The binder covered a patch of helices and connecting loops on RuvC, the bacterial endonuclease that resolves Holliday junctions. This surface mixed exposed backbone with aromatic, aliphatic and charged side chains.

Target sequence: MRVLGIDPGTGRVGWSIVSKEKGVESLVECGCFETPKNSPLPSRLKLIYDFLTKLIKEHEPDEFAAENLFFSTNAKTAFDVGAARGVILLAAENAGLPIFQYTPLQVKSSLTGYGAADKKQVQFMITRILHLKVTPKPDDAADAVAIALTHLFTQKHPIKIRN

Starting 75-residue minibinder: DEDIEEFFEMYLRHLRRRQPGQYRELARRFRRIYREDPEWMVEFIELYFENLRRRGDDDDDEDFEFFERFRRRRQ

Computed backbone of the complex, before any changes:
Amino acid sequence: MRVLGIDPGTGRVGWSIVSKEKGVESLVECGCFETPKNSPLPSRLKLIYDFLTKLIKEHEPDEFAAENLFFSTNAKTAFDVGAARGVILLAAENAGLPIFQYTPLQVKSSLTGYGAADKKQVQFMITRILHLKVTPKPDDAADAVAIALTHLFTQKHPIKIRN
Amino acid sequence: DEDIEEFFEMYLRHLRRRQPGQYRELARRFRRIYREDPEWMVEFIELYFENLRRRGDDDDDEDFEFFERFRRRRQ
């Protein structure tokens, strides 16, 4: 199974393709898509949409996972990120991908066992899970990898039986 | 080596209490990581307990006592 993981943003969009085959998770590819700083928001949104559409065609993921938005202390930043998120979700929906969303707390808890883990602990864990020699760069790419892994570790209809 | 194994098993019991819904998947992964590199897993667990202490989240006093005894023995 292949998961497309997305860390949304207007200027920077973290993305990852993580596979699970025979019970083993592996990193296919990850990166960060950047839009020009001096471009108007609608142009940046179109670039994001076109990039996601191309990425989905190239990798043919089975499922899409994105981080759910937390409130920002800056109203303009929250609005712009929300717009980028809407465009990203639309690209996934147009491609017919099942869409899943995770909070930062869910990502941290799923990967490390503790929701208050810091970013370095999450990065430390993803590198170990995927047998990577170095943490994916930039941080946006690493965040997208963490989101994809969280999805792979989350059962869609979990049967929670205590051992 | 036996001390490391005891510490890891204590950590798994701790996880079962703290993360019951995610425990099965976490334990499967952490056992795999432990088999591959026990010292790496110990370092991660030490960071986990230090994080809990820093935030004042130490509801499981017996687990923290185990952690402190383990850490002292390794110094």
């Amino acid at each position: 199974m292949r998961v497309l993981g997305i860390d949304p943003g207007t200027g920077r969009v973290g993305w990852s393709i993580v596979s699970k085959e025979k019970g083993v998770e592996s990193l296919v590819e990850c990166g960060c898509f950047e839009t020009p700083k001096n471009s108007p928001l609608p142009s940046r949104l179109k670039l994001i949409y076109d990039f996601l559409t191309k990425l989905i065609k190239e990798h043919e993921p089975d499922e899409f996972a994105a981080e759910n938005l937390f409130f920002s202390t800056n109203a303009k930043t929250a609005f712009d990120v929300g717009a980028a998120r809407g465009v990203i979700l639309l690209a996934a929906e147009n491609a017919g991908l099942p869409i899943f969303q995770y909070t930062p707390l869910q990502v941290k808890s799923s990967l490390t066992g503790y929701g208050a883990a810091d970013k370095k602990q999450v990065q430390f864990m993803i590198t170990r899970i995927l047998h990577l020699k170095v943490t994916p760069k930039p941080d946006d790419a690493a965040d997208a990898v963490a989101i994809a892994l969280t999805h792979l570790f989350t059962q869609k209809h979990p049967i929670k039986i205590r051992n | 080596d036996e001390d490391i194994e005891e510490f890891f098993e204590m950590y798994l019991r701790h996880l079962r209490r703290r993360q019951p819904g995610q425990y099965r998947e976490l334990a499967r992964r952490f056992r795999r990581i432990y088999r591959e590199d026990p010292e790496w897993m110990v370092e991660f667990i030490e960071l986990y307990f230090e994080n809990l202490r820093r935030r004042g989240d130490d509801d499981d006093d017996e687990d923290f006592e185990f952690f402190e005894r383990f850490r002292r023995r390794r110094q």

All structures and binding effects here were computed, and only experiments could confirm them. Each step made two changes to the working design, the best binder up to that point, so an outcome belonged to the pair.

The first step combined W40F and L47W in the binder's third helix. W40 lay against target F124, M125 and R128, while L47 only grazed target Q121. In a word, the prediction was better. F40 kept the same partners, and W47 reached target Y114, A117 and Q121, its broad ring plausibly covering more surface. Binder R32 gained hydrogen bonds to target H131 and the I129 backbone, while binder E36 lost its salt bridge to target R128. Both changes were carried forward.

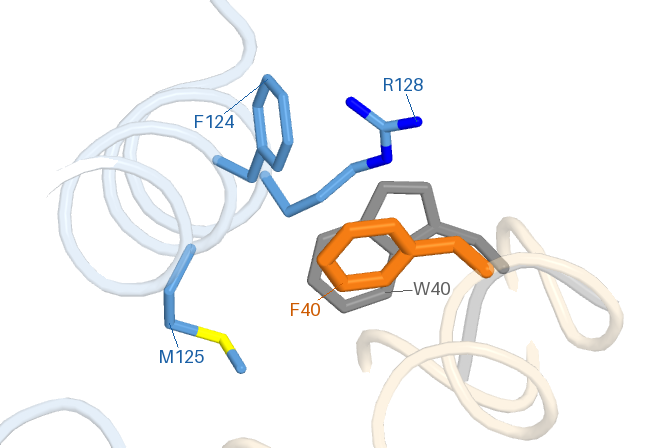
W40F beside target F124, M125 and R128, with the old side chain gray, the new one orange and target residues blue. Only one of the repeated predictions is pictured each time, with dashes for its possible hydrogen bonds; a bond that most other predictions lack is treated as absent in the text.

Next came L15F, in the first helix, and E36D, in the second. L15 brushed target G113, and E36 hydrogen-bonded to target H131. The modelled interface was far worse than the working design's. F15 packed against G113, but the shorter aspartate scarcely reached H131, and binder Q19 lost its bond to the G113 backbone, suggesting a disturbed fit.

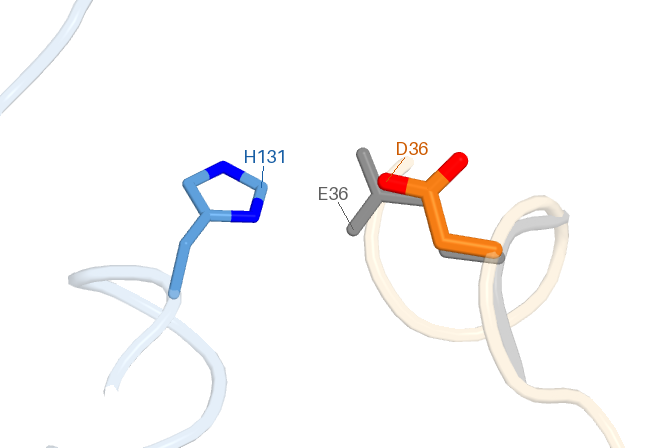
E36D beside target H131.

L15G removed the side chain near target G113, while R29W replaced a second-helix arginine that bonded to the backbone of target S110 and L111 and rested on I129 and F153. The pair was expected to weaken binding greatly. No reliable bound arrangement emerged. Glycine can destabilize a helix, and tryptophan probably could not reproduce arginine's hydrogen bonding.

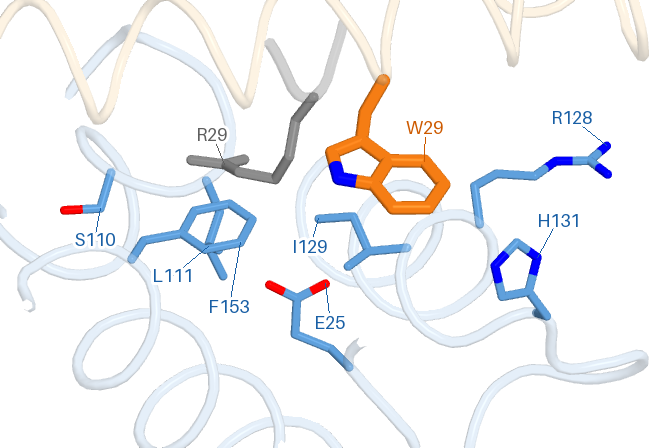
R29W among target S110, L111, I129 and F153.

R29I replaced that same arginine, alongside L52V at a third-helix leucine touching target Y114. With these in the binder, predicted affinity fell sharply. I29 still met target I129 and F153 but made no backbone bonds, and V52 lost Y114. Both the missing hydrogen-bond donors and the shorter reach may have mattered.

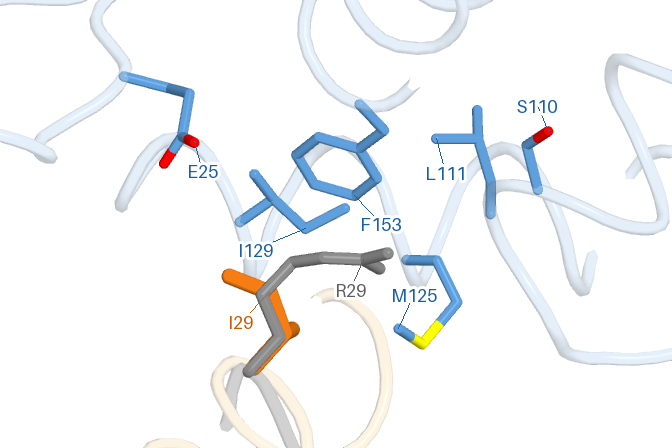
R29I among target S110, L111, I129 and F153.

M10I altered a first-helix residue with no lasting target contact, and E25Q neutralized a binder glutamate lying on target F153, near the target's own E25. The computed outcome was essentially no change. Q25 avoided the like charge and bonded to the F153 backbone, but binder R29 lost contact with target L111 and I129, perhaps offsetting the gain. Neither change was kept.

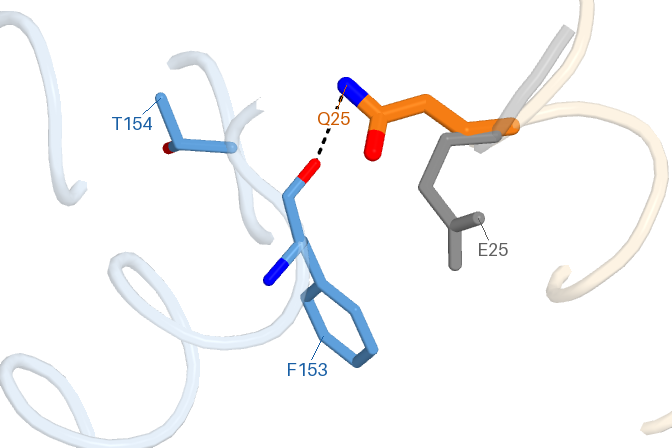
Binder E25Q beside target F153 and T154.

L15A trimmed the leucine near target G113, and R32L replaced the second-helix arginine bonded to target I129 and H131. The complex was predicted to form far less readily. The binder could not be placed with confidence, though leucine's inability to make those hydrogen bonds offered one explanation.

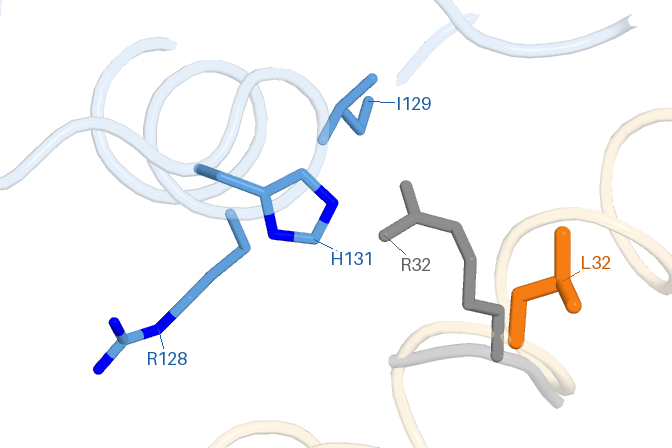
R32L near target R128, I129 and H131.

F30L changed a second-helix ring packed against target T112 and M125, while D37P changed a loop aspartate paired with target R128. The computed verdict was much worse. No dependable complex was obtained. Leucine may have underfilled the space, while proline removed the charge and could have distorted the loop.

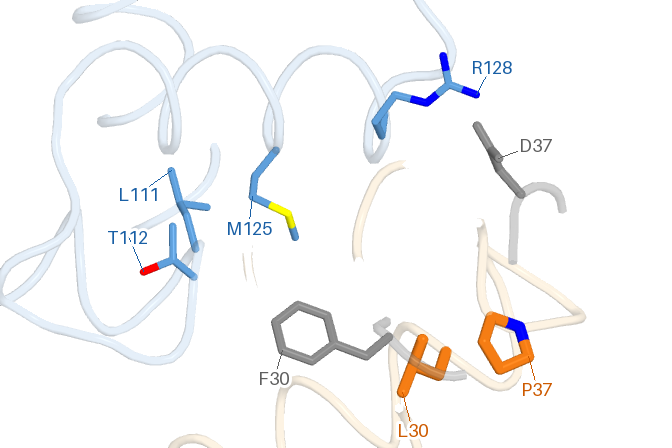
F30L and D37P with target T112, M125 and R128.

L26F enlarged a second-helix leucine resting on target G113, and D57E lengthened a loop residue at the edge of target Y114. The interface was predicted to be far poorer. F26 added contact with target S110, but E57 found no steady partner, and binder Q22, E25 and R29 each lost an interaction. The ring may have displaced its neighbors.

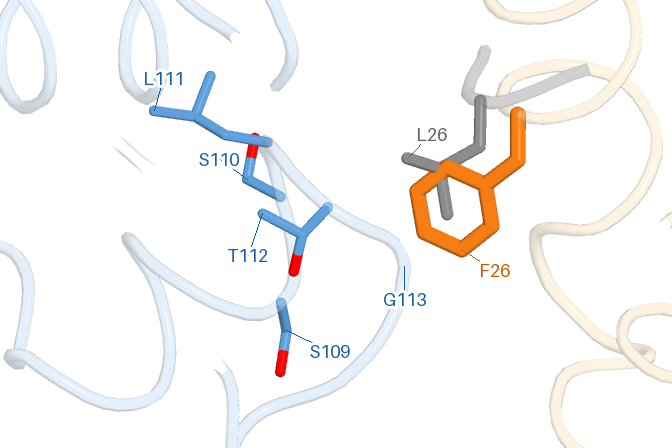
L26F along target S109 to G113.

L15W and L26M changed both leucines facing target G113, the first grazing it and the second packed against it. They were expected to weaken binding substantially. W15 settled against G113, M26 only skimmed the surface, and binder Q19 lost its backbone bond. The losses echoed those with F15, suggesting that a large ring there shifted the binder.

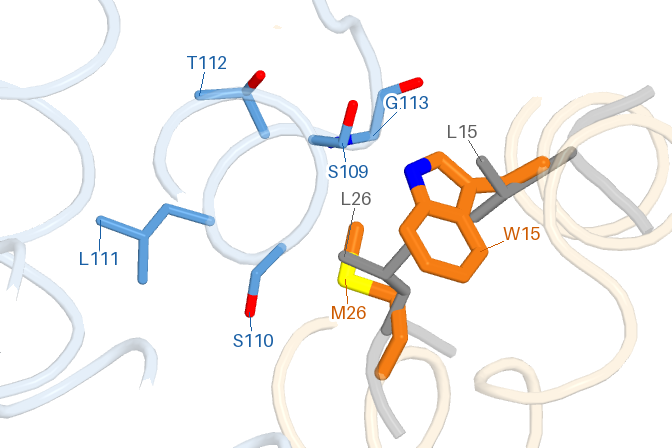
L26M and L15W along target S109 to G113.

D37W replaced the aspartate paired with target R128, and F40Y added a hydroxyl to the ring on target F124, M125 and R128. With both installed, modelled affinity dropped steeply. The bound position was uncertain, so the lost charge and the cost of burying a hydroxyl remained only possible causes.

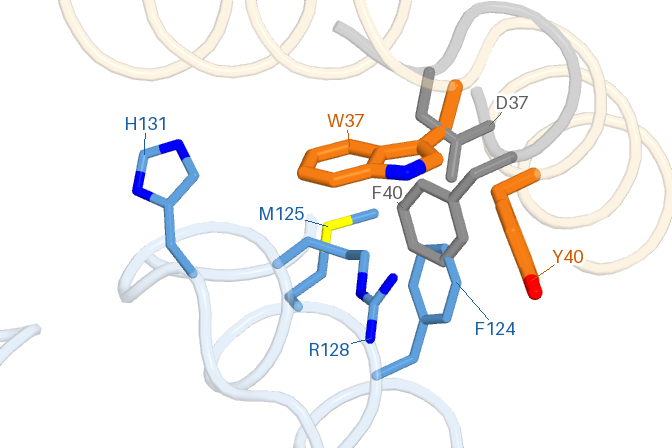
F40Y and D37W near target F124, M125, R128 and H131.

D37W was then paired with R29F, at the arginine bonded to target S110 and L111. The predicted result was a large loss of engagement. No convincing placement emerged, plausibly because aromatic rings could replace neither the salt bridge to target R128 nor the backbone bonds.

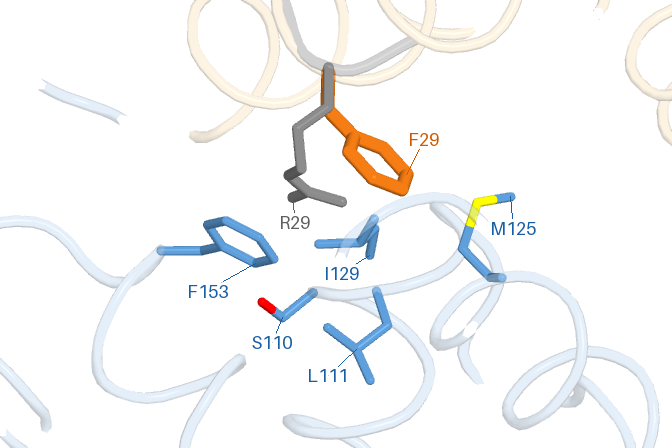
R29F laid onto the earlier design's pose, near target S110, L111, I129 and F153.

F30D and F44N put small polar groups in place of rings that converged from the second and third helices on target T112 and M125. The complex was expected to form much less readily. Its geometry was unresolved, but stripping this hydrophobic cluster probably harmed the interface, the binder's fold or both.

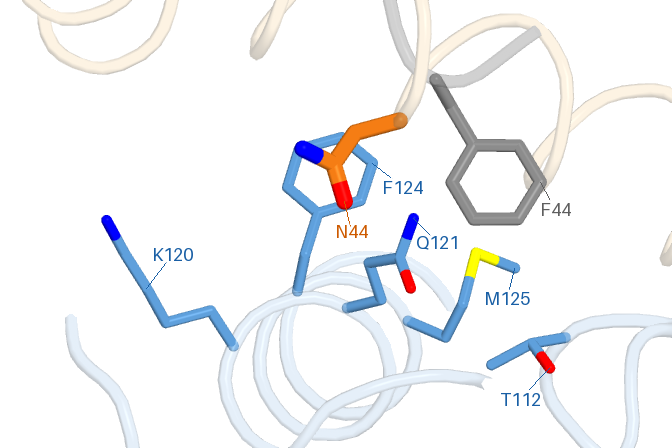
F44N near target T112, Q121, F124 and M125.

L26Y and F44H introduced polar rings where leucine had touched target G113 and phenylalanine had touched target T112 and M125. Put simply, the prediction was worse. Y26 hydrogen-bonded to target S109, and H44 to target Q121 and the T112 backbone. These added contacts did not explain the decline, although polar groups must shed water to bind, and new bonds may not repay that cost.

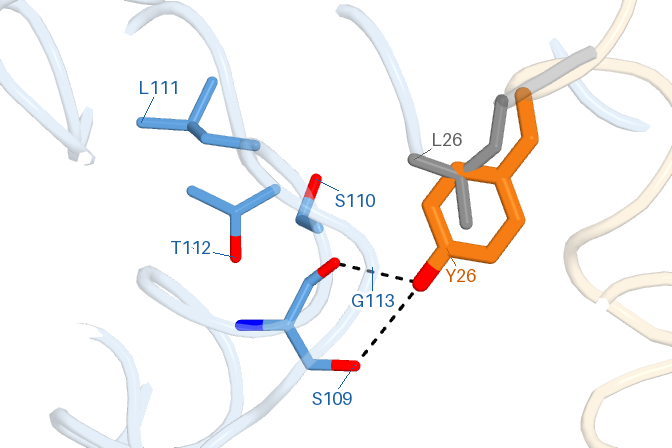
L26Y along target S109 to G113.

Q22L replaced a second-helix glutamine hydrogen-bonded to target S109, and R55N shortened a third-helix arginine that bonded to target Y114 and touched A116. The modelled interface was better than the working design's. L22 still packed against S109, N55 kept the Y114 bond, and binder D57 also bonded to Y114, although binder R29 lost its bond to target L111. Leucine may have favored the helix, and asparagine may have left room for D57. Both changes were carried forward.

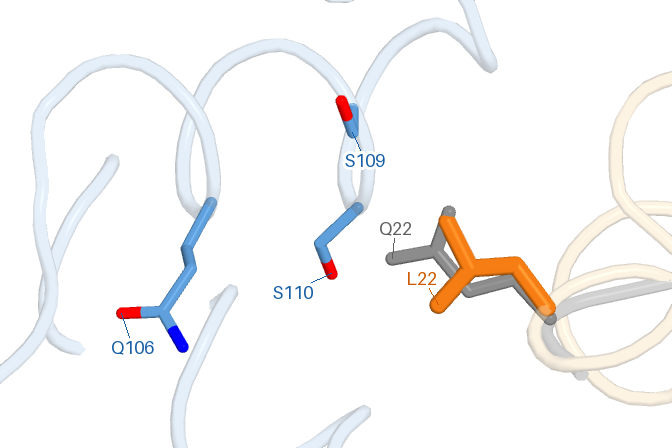
Q22L beside target Q106, S109 and S110.

Q19E changed the loop glutamine bonded to the backbone of target G113, and L52V shortened the leucine on target Y114. Together they were expected to weaken binding severely. E19 hardly met G113, V52 lost Y114, and binder R29 exchanged its bond to target S110 for a salt bridge with target E25. Glutamate lacks glutamine's hydrogen-bond donor, which may have loosened the fit.

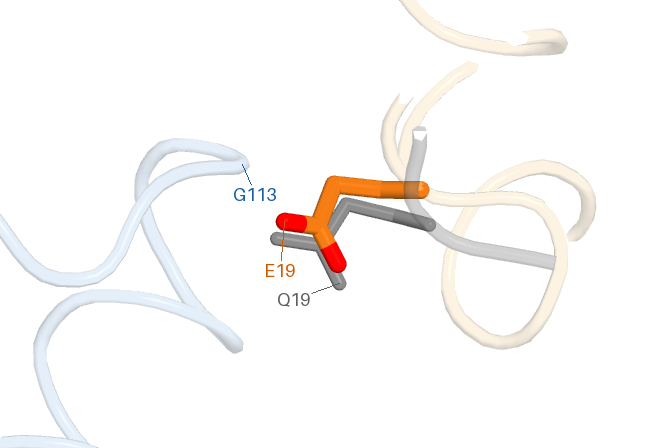
Q19E beside target G113.

L15V and L52V put valines in place of the leucines near target G113 and Y114, respectively. With these in the binder, computed affinity fell a long way. No trustworthy arrangement was found. Valine is shorter than leucine and less suited to helices, and either trait could have contributed.

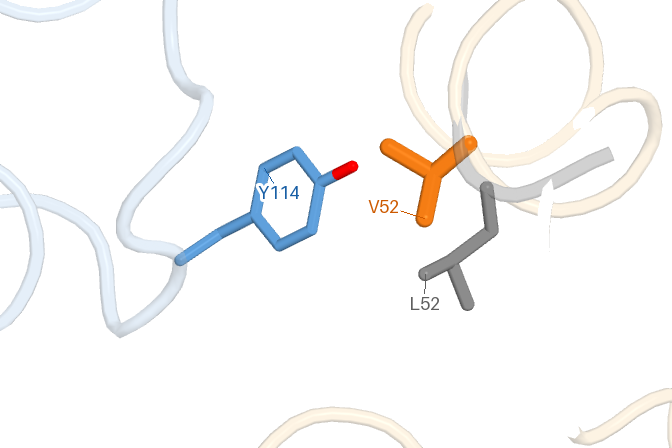
L52V beside target Y114.

R32I replaced the arginine bonded to target I129 and H131, while Y48W enlarged a third-helix ring on target Y114. The predicted outcome was a heavy loss. I32 made no lasting contact, and although W48 stayed on Y114, binder W47 left target Y114 and A117 for F124. Lost hydrogen bonds and crowding between the tryptophans were both plausible causes.

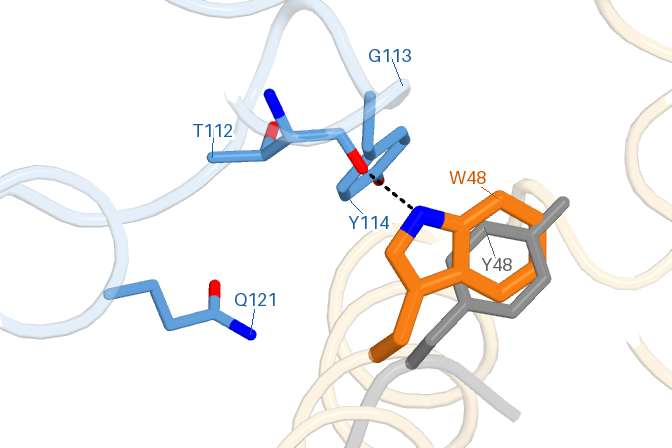
Y48W near target T112, G113, Y114 and Q121.

The best design carried Q22L, W40F, L47W and R55N. It had a confidently modelled interface and was predicted to bind far better than the start.

Final sequence: DEDIEEFFEMYLRHLRRRQPGLYRELARRFRRIYREDPEFMVEFIEWYFENLRRNGDDDDDEDFEFFERFRRRRQ

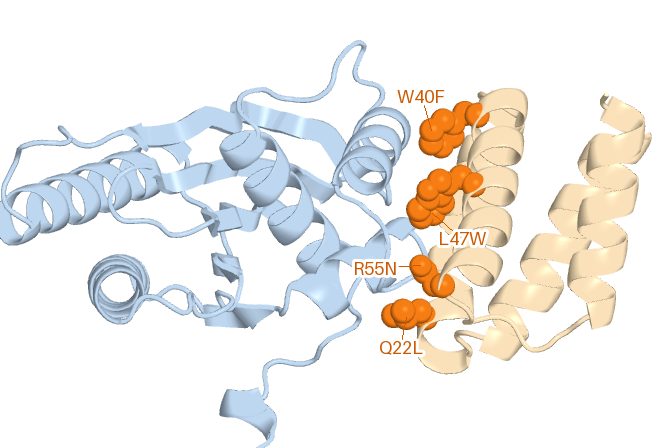
The final complex, with the target pale blue, the binder pale orange and side chains that differ from the start as orange spheres.

The predictions favored a hydrophobic center, with binder F30 and F44 on target T112 and M125, and binder F40 on target F124, M125 and R128. They also favored surrounding target Y114 with binder W47, Y48 and L52 for packing, and N55 and D57 for hydrogen bonds. Leucines at binder positions 15, 22 and 26 suited the stretch from target S109 to G113.

Around this center, the favored binder offered long hydrogen-bond donors, Q19, R29 and R32, to the target backbone at G113, S110 and I129, while its acidic E36 and D37 met target H131 and R128. The predictions argued against removing those polar contacts, making the central rings polar, shortening binder L52 or replacing binder L15 or L26, though each warning came from paired changes. Extra bulk or extra hydrogen bonds did not reliably improve predicted binding.